User: The target is a bacterial exonuclease domain-containing protein: MDKSNLVFLDTETTGLNKEDRLCQVAFKFQGKEWDALFKPEIPISVEAMAVSHITNRMVADKDAFKDSEMFQELKDIFDKDNILVAHNAGFDAEILRREGLEIRKMIDTYKIAGYLDKKGEIPKYNLQYLRYYFDFEVPDAPAHNALGDIRVLEVIFDYFYARMKEEVGAEEKIIPKMLEISALPLLIKKFSFGKYLGERVEEVAGRDKGYLQWLLGEKKKARENGEDESEDWIYTLEHHLKNQNSLF

The starting design is a 94-residue minibinder: SDEEDEDAEALRFLKELVKLAIKRKLIEYSDLEELFERGASEDGVDSEMLNRLLDEISDAIAKDEEEREELRRFYARNPGEVVRILSEVYKERR

Structure prediction before any mutation:
């Protein structure tokens, strides 16, 4: 496995809104690890402090990210089309772009988990859940620690890479496939609401196509309201509606 | 009391915290869906499902066991309000 162009990265932010900025970056590239705190242009929200355990006092005397050596390192790295690898990578990519970095390629291990879990047997795909679900031993990786999360992320990536190799066979096809999966919405396996709560979407598609068609309409209306989960449902419903009409 | 005032402020923050945790994929929105869709046909919510979700929220924000225990006490002091806030997050995204 050649990881020379992979950037395993995690960010902490001031919040989740469009004006929010990063306050911590940890990453691993070509065997080296970096971890640093930065003074954001806006204060860290209490909600974000509760999640990250990074306070406004902790960053009060830190450099701004855009003035930092790490910014220049990351800019040089991503300007050469290296691949961002993150869990829920769209979030990290958005934050990094907001800071002025160009993120052109990403692998999202959350989406890879969903793709590989064909039968929907894994209850949750968040990072620490997967760590313990697969019983990985990850030394020096305490939860709520940025480098710890990066080390867990890399172990999970290595596991998923091996599973992708079993599926695609050819080594040179693995990263392109992971990029392809990461560019698509998540394929939802089971209903978490409504008439068919707890049932497999694939099974319901086979016996109640009208419900899927109706739900697709509802999800497209919800997408107009800016709901992120609507994209996954739209993708899932279109996927199964197309397959039900296919002879193959 | 000072504790009641702190709890009211903490309840206000819980809503935004849960929204943040969902956006960061620290917890799953589908867990709220299951809690309230199943409970919508019954009196109240399933307490086992609620406690599992509250444990996941605690795992997302508590750095040690002391903070986990403080969160458990907070949930125990405010059971109806916690459910109401989770319901608001669920309804806003439904």
């Amino acid at each position: 496995m050649d990881k020379s162009n992979l950037v395993f990265l995690d960010t902490e932010t001031t919040g989740l809104n469009k004006e929010d900025r990063l306050c911590q970056v940890a990453f691993k590239f070509q065997g080296k690890e970096w971890d640093a705190l930065f003074k954001p242009e806006i204060p860290i929200s209490v909600e974000a402090m509760a999640v990250s355990h990074i306070t406004n006092r902790m960053v009060a005397d830190k450099d701004a990210f855009k003035d930092s050596e790490m910014f220049q390192e990351l800019k040089d790295i991503f300007d050469k089309d290296n691949i961002l690898v993150a869990h829920n990578a769209g979030f990290d990519a958005e934050i990094l772009r907001r800071e002025g970095l160009e993120i052109r390629k990403m692998i999202d291990t959350y989406k890879i988990a969903g793709y590989l879990d064909k039968k929907g047997e894994i209850p949750k795909y968040n990072l620490q859940y997967l760590r313990y679900y697969f019983d990985f031993e990850v030394p020096d990786a305490p939860a709520h620690n940025a480098l710890g999360d990066i080390r867990v992320l890399e172990v999970i990536f290595d596991y998923f890479y091996a599973r992708m190799k079993e599926e695609v066979g050819a080594e040179e096809k693995i990263i392109p496939k992971m990029l392809e999966i990461s560019a698509l919405p998540l394929l939802i396996k089971k209903f978490s609401f409504g008439k068919y709560l707890g049932e497999r979407v694939e099974e319901v598609a086979g016996r109640d196509k009208g419900y899927l068609q109706w739900l697709l309409g509802e999800k497209k209306k919800a997408r107009e309201n800016g709901e992120d989960e609507s994209e996954d449902w739209i993708y899932t419903l279109e996927h199964h509606l197309k397959n039900q009409n296919s002879l193959f | 009391s000072d504790e009641e005032d702190e709890d009211a402020e903490a309840l206000r923050f819980l809503k935004e915290l849960v929204k943040l945790a969902i956006k960061r994929k620290l917890i799953e929105y589908s867990d709220l869906e299951e809690l309230f869709e199943r409970g919508a046909s019954e009196d109240g919510v399933d307490s086992e499902m609620l406690n599992r979700l509250l444990d996941e929220i605690s795992d997302a924000i508590a750095k040690d066991e002391e903070e986990r225990e403080e969160l458990r006490r907070f949930y125990a002091r405010n059971p109806g309000e916690v459910v109401r806030i989770l319901s608001e997050v669920y309804k806003e995204r439904r």

Where does it sit?

Model: All structures and outcomes here are computed, so experiments might show something different. Binder helix 1 lies against target Leu16, Glu47, Ala48 and Val51, and the following loop reaches target Tyr110. Helix 2 meets the target loop from Ser192 to Leu197, while helix 3 reaches target His53, Lys124 and His144. Each round is compared with the template, the best design so far.

User: Tell me what Glu33Met does to affinity for the target.

Model: It lowers predicted affinity sharply. Binder Glu33, in helix 2, hydrogen-bonds to target Ser192 and rests against Phe193. Methionine lacks the carboxylate, which may explain the loss, but the variant cannot be placed reliably. The starting design remains the template.

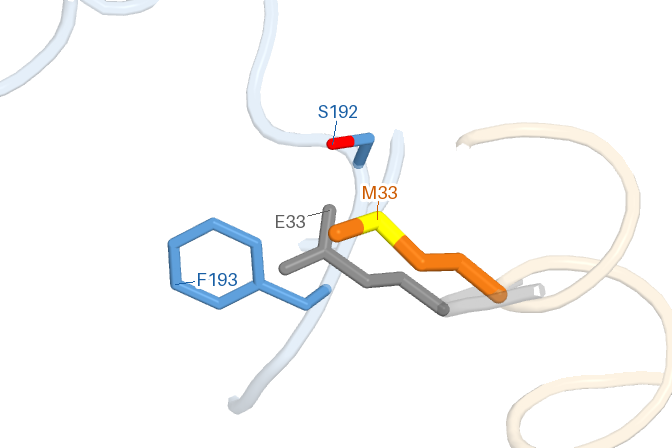
Glu33Met near target Ser192 and Phe193, with the old side chain gray, the new one orange and target residues blue. The close-ups each come from a single predicted structure, whose polar contacts are dashed; some don't hold up in repeat predictions, and the text doesn't count them.

User: Is the Glu37Met, Glu56Leu, Glu92Asp variant a weaker or stronger partner?

Model: Much weaker, the prediction suggests, so the template stays. Binder Glu37 contacts target Phe193 and the Gly194 backbone, Glu56 forms a salt bridge with target Lys124, and Glu92 only grazes target Glu227. Losing polar bonds could matter, but the variant has no dependable pose and no single substitution can be blamed.

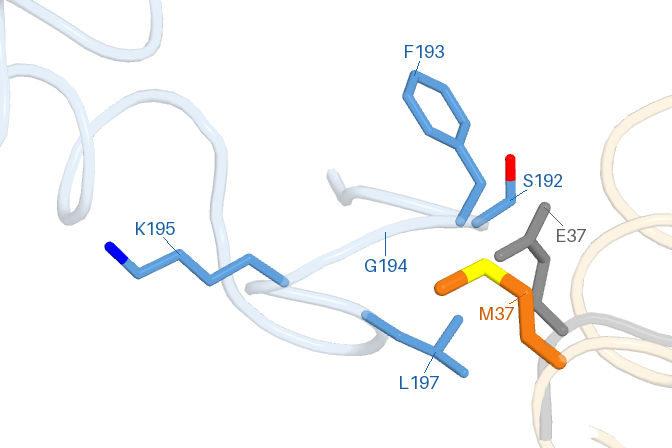
Glu37Met, laid onto the template's pose, near target Ser192, Phe193, Gly194 and Leu197.

User: Determine whether binding rises after Ala60Val.

Model: Yes, predicted binding rises. Binder Ala60, in helix 3, hardly reaches target Val51 and His144, whereas valine settles against Val51. The larger nonpolar side chain probably fills spare room, outweighing contacts lost by binder Leu17, Lys23 and Leu26. Val60 joins the template.

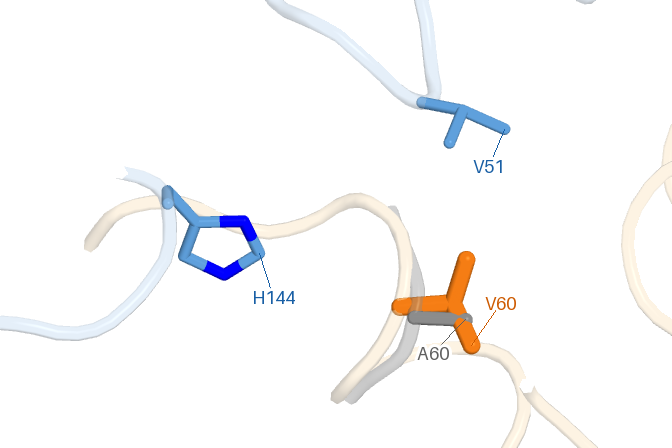
Ala60Val near target Val51 and His144.

User: Would you expect Lys23Met, Arg24Asn and Glu67Arg to destabilise the complex?

Model: Yes, it is likely greatly destabilised, and no convincing arrangement emerges. Binder Arg24, in helix 1, forms a salt bridge with target Glu12, hydrogen-bonds to the Thr11 backbone and lies against Phe91. Short, neutral asparagine could hardly do all that. However, binder Lys23, against target Leu16, and Glu67, skimming target His53, change too, so the cause is uncertain. None is kept.

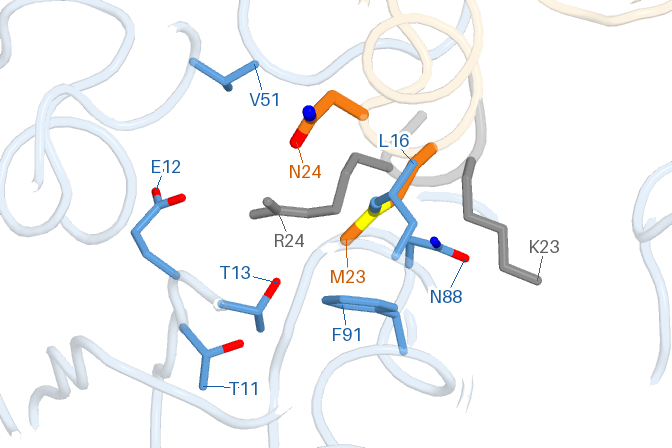
Arg24Asn and Lys23Met near target Thr11, Glu12, Leu16 and Phe91.

User: What do Phe13Trp, Glu33Phe and Glu34Gln do to affinity?

Model: They lower predicted affinity greatly and are dropped. Binder Phe13 touches target Val46 and Glu47, while binder Glu33 and Glu34 meet target Ser192. The new contacts are too uncertain to read, though removing the Glu33 hydrogen bond is again a plausible cause.

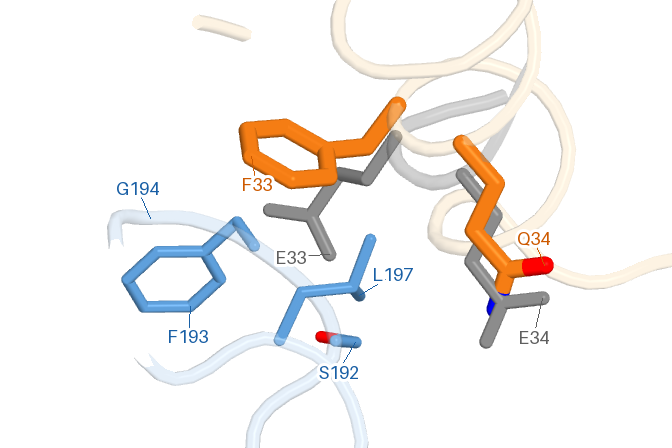
Glu33Phe and Glu34Gln near target Ser192, Phe193 and Leu197.

User: Is the Phe13His variant a weaker or stronger partner?

Model: Stronger, by prediction. At this helix 1 position, histidine keeps phenylalanine's contacts with target Val46 and Glu47 and adds a hydrogen bond to Glu47. A polar ring probably suits that acidic neighbour better. Binder Leu17 also regains target Glu47, and binder Lys23 shifts from target Leu16 to Phe91. His13 is carried forward.

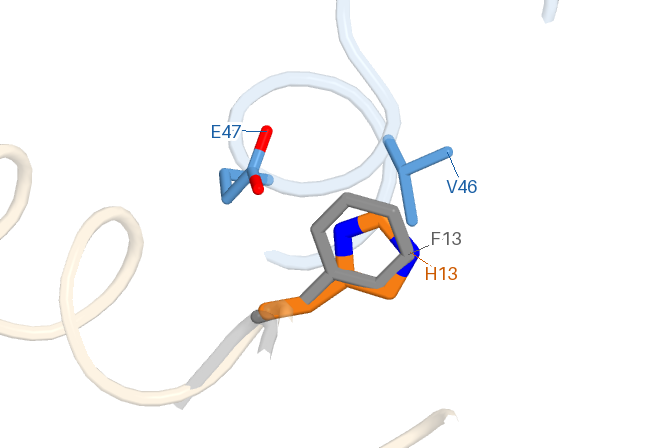
Phe13His near target Val46 and Glu47.

User: Determine whether binding rises after Lys23Ala, Lys25Arg and Ala62Ile.

Model: No, predicted binding falls steeply, and the template stands. Binder Lys23 contacts target Asn88 and Phe91, Lys25 lies against target Asn88 and Tyr110, and Ala62 bonds through its backbone to target His144. Trimming position 23 may remove packing, or isoleucine may crowd the loop at 62, but without a trustworthy pose these are guesses.

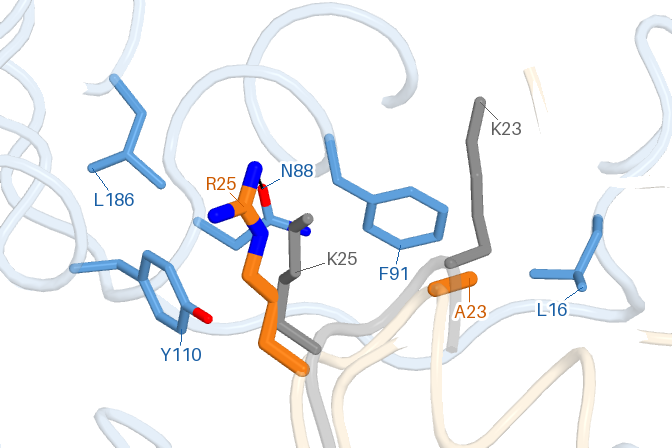
Lys25Arg and Lys23Ala near target Asn88, Phe91 and Tyr110.

User: Would you expect Glu16Asn, Lys25Arg and Pro79Ala to destabilise the complex?

Model: No, it is likely stabilised, and all three enter the template. Binder Arg25 keeps lysine's contacts and adds a hydrogen bond to target Tyr110 and a salt bridge with target Asp232. Binder position 16 still touches target Glu47, position 79 has no steady contact, and the Arg24 backbone gains a bond to target Asn88. Arginine's broad, charged tip is the likeliest contributor, though it is not tested alone. This also suggests that the previous round's loss involved its companions.

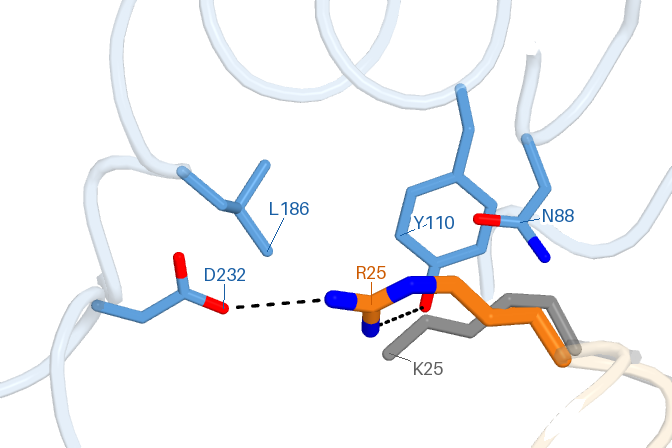
Lys25Arg near target Asn88, Tyr110 and Asp232.

User: Tell me what Arg93Tyr does to affinity.

Model: It leaves predicted affinity about unchanged. Binder Arg93, in helix 4, only brushes target Glu227, Asp228 and Glu229. Tyrosine rests against Glu229, perhaps trading one marginal interaction for another. The template keeps arginine.

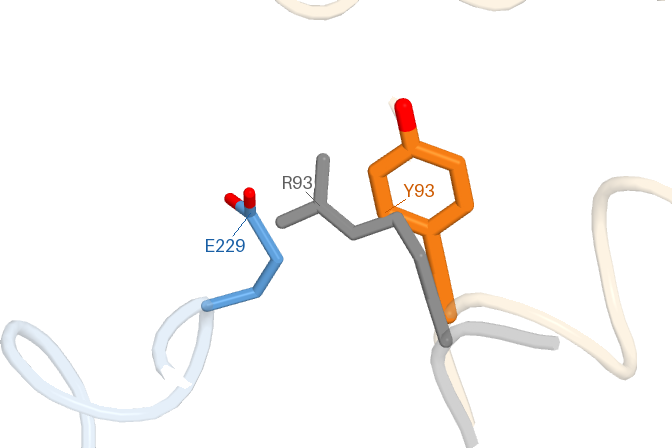
Arg93Tyr near target Glu229.

User: Is the Ala21Leu, Phe36Met, Arg93Tyr variant a weaker or stronger partner?

Model: Stronger, as modelled, and it becomes the template. Binder Leu21 newly grazes target Val51, while Met36 and Tyr93 make no steady target contact. Elsewhere, binder Glu34 gains target Leu197, binder Ile61 leaves target Val51, and a backbone bond to target His53 passes from Ile61 to Val60. These small shifts do not clearly explain the gain.

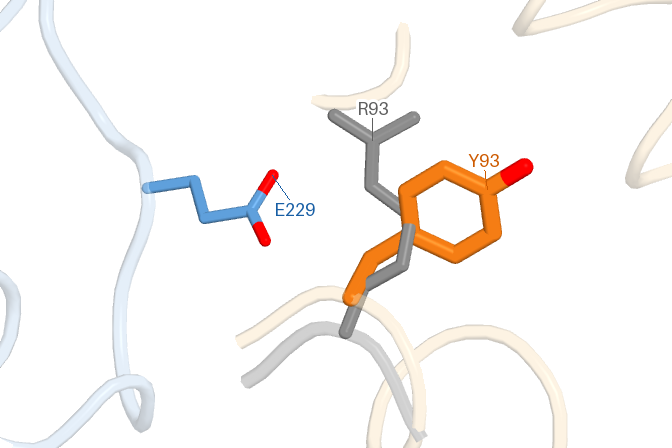
Arg93Tyr with target Glu229.

User: Determine whether binding rises after Leu17Thr, Glu37Pro and Lys63Gln.

Model: No, predicted binding falls, so none is kept. Binder positions 17 and 63 still touch target Glu47 and His53, respectively, but Pro37 loses glutamate's contacts with target Phe193 and Leu197. Binder Leu20, Arg38 and Ile61 also lose packing. Proline may distort helix 2, although the other substitutions could contribute.

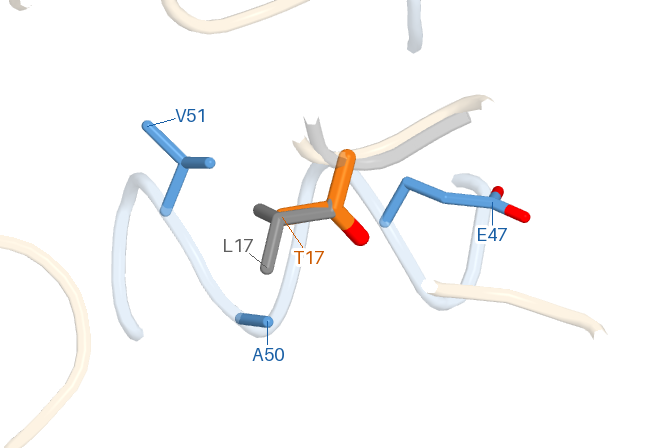
Leu17Thr near target Glu47, Ala50 and Val51.

User: Would you expect Leu20Glu, Glu34Ser and Glu37Lys to destabilise the complex?

Model: Yes, it is likely severely destabilised, and the template is unchanged. Binder Leu20 nestles among target Leu16, Glu47, Ala48 and Val51. Glutamate stays in this largely nonpolar patch, where burying a charge near Glu47 is probably costly. Binder Ser34 and Lys37 also merely skim the target loop around Leu197 that both glutamates lean on, so the blame may be shared.

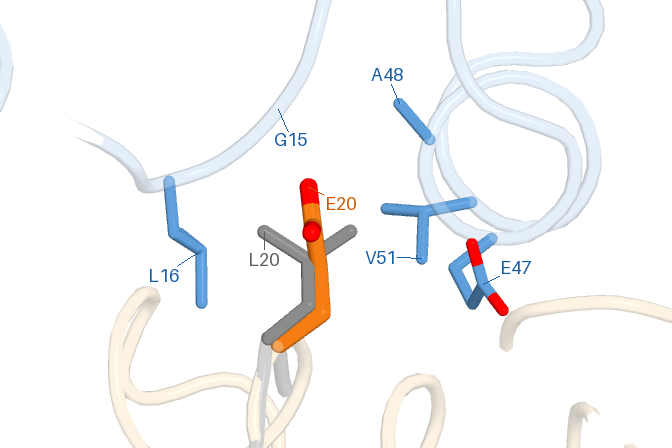
Leu20Glu near target Leu16, Glu47, Ala48 and Val51.

User: What do Leu17Phe, Lys23Gln and Lys63Arg do to affinity?

Model: They lower predicted affinity and are not kept. Binder Phe17 extends beyond target Glu47 to Ala50 and Val51, and Arg63 still meets target His53. Binder Gln23 keeps the backbone bond to target Asn88 but trades Phe91 for Leu16. That trade, or crowding by phenylalanine, may outweigh the added contact.

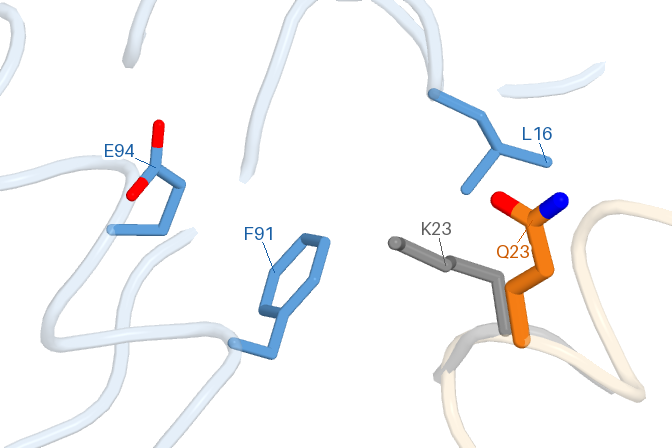
Lys23Gln near target Leu16, Phe91 and Glu94.

User: Is the Glu33Leu variant a weaker or stronger partner?

Model: Weaker, the prediction indicates, so Glu33 stays. Leucine still touches target Ser192 but loses the hydrogen bond and the contact with Phe193, while binder Glu34 and Val60 lose contacts too. As with methionine, a nonpolar side chain seems a poor match for the serine hydroxyl.

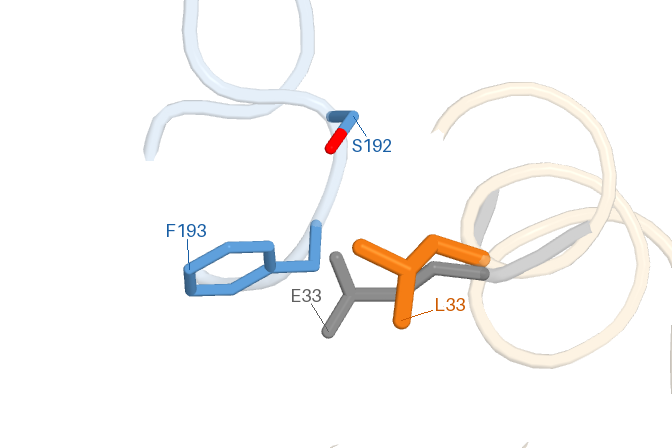
Glu33Leu near target Ser192 and Phe193.

User: Which design is best overall?

Model: The one carrying Phe13His, Glu16Asn, Ala21Leu, Lys25Arg, Phe36Met, Ala60Val, Pro79Ala and Arg93Tyr. It is predicted to bind far better than the start, with a confidently modelled interface.

Its sequence is: SDEEDEDAEALRHLKNLVKLLIKRRLIEYSDLEELMERGASEDGVDSEMLNRLLDEISDVIAKDEEEREELRRFYARNAGEVVRILSEVYKEYR

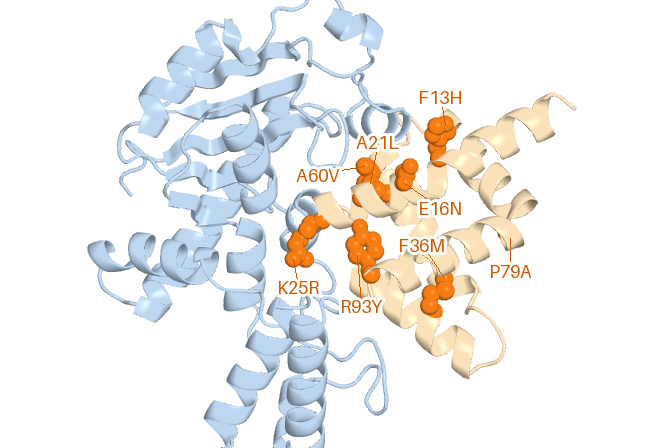
The final complex, with the target pale blue, the binder pale orange and side chains that differ from the start as orange spheres.

User: What does this target want from a binder?

Model: The predictions favor nonpolar packing around target Val51, from binder Leu20 and Val60, with well-matched polar groups elsewhere. These are binder His13 for target Glu47, Arg24 for target Glu12, Arg25 for target Tyr110 and Asp232, and Glu33 for target Ser192. Single substitutions support the choices at 13, 33 and 60; the rest are inferred from contacts and combined changes.

On that weaker evidence, they also favor keeping binder Lys23 against target Phe91, Glu34 and Glu37 along the target loop around Leu197, and the acidic Asp31 and Glu56 beside target Lys124. They disfavor hydrophobic replacements at binder position 33 and, more tentatively, a charge at 20, shorter side chains at 23 or 24, and proline at 37.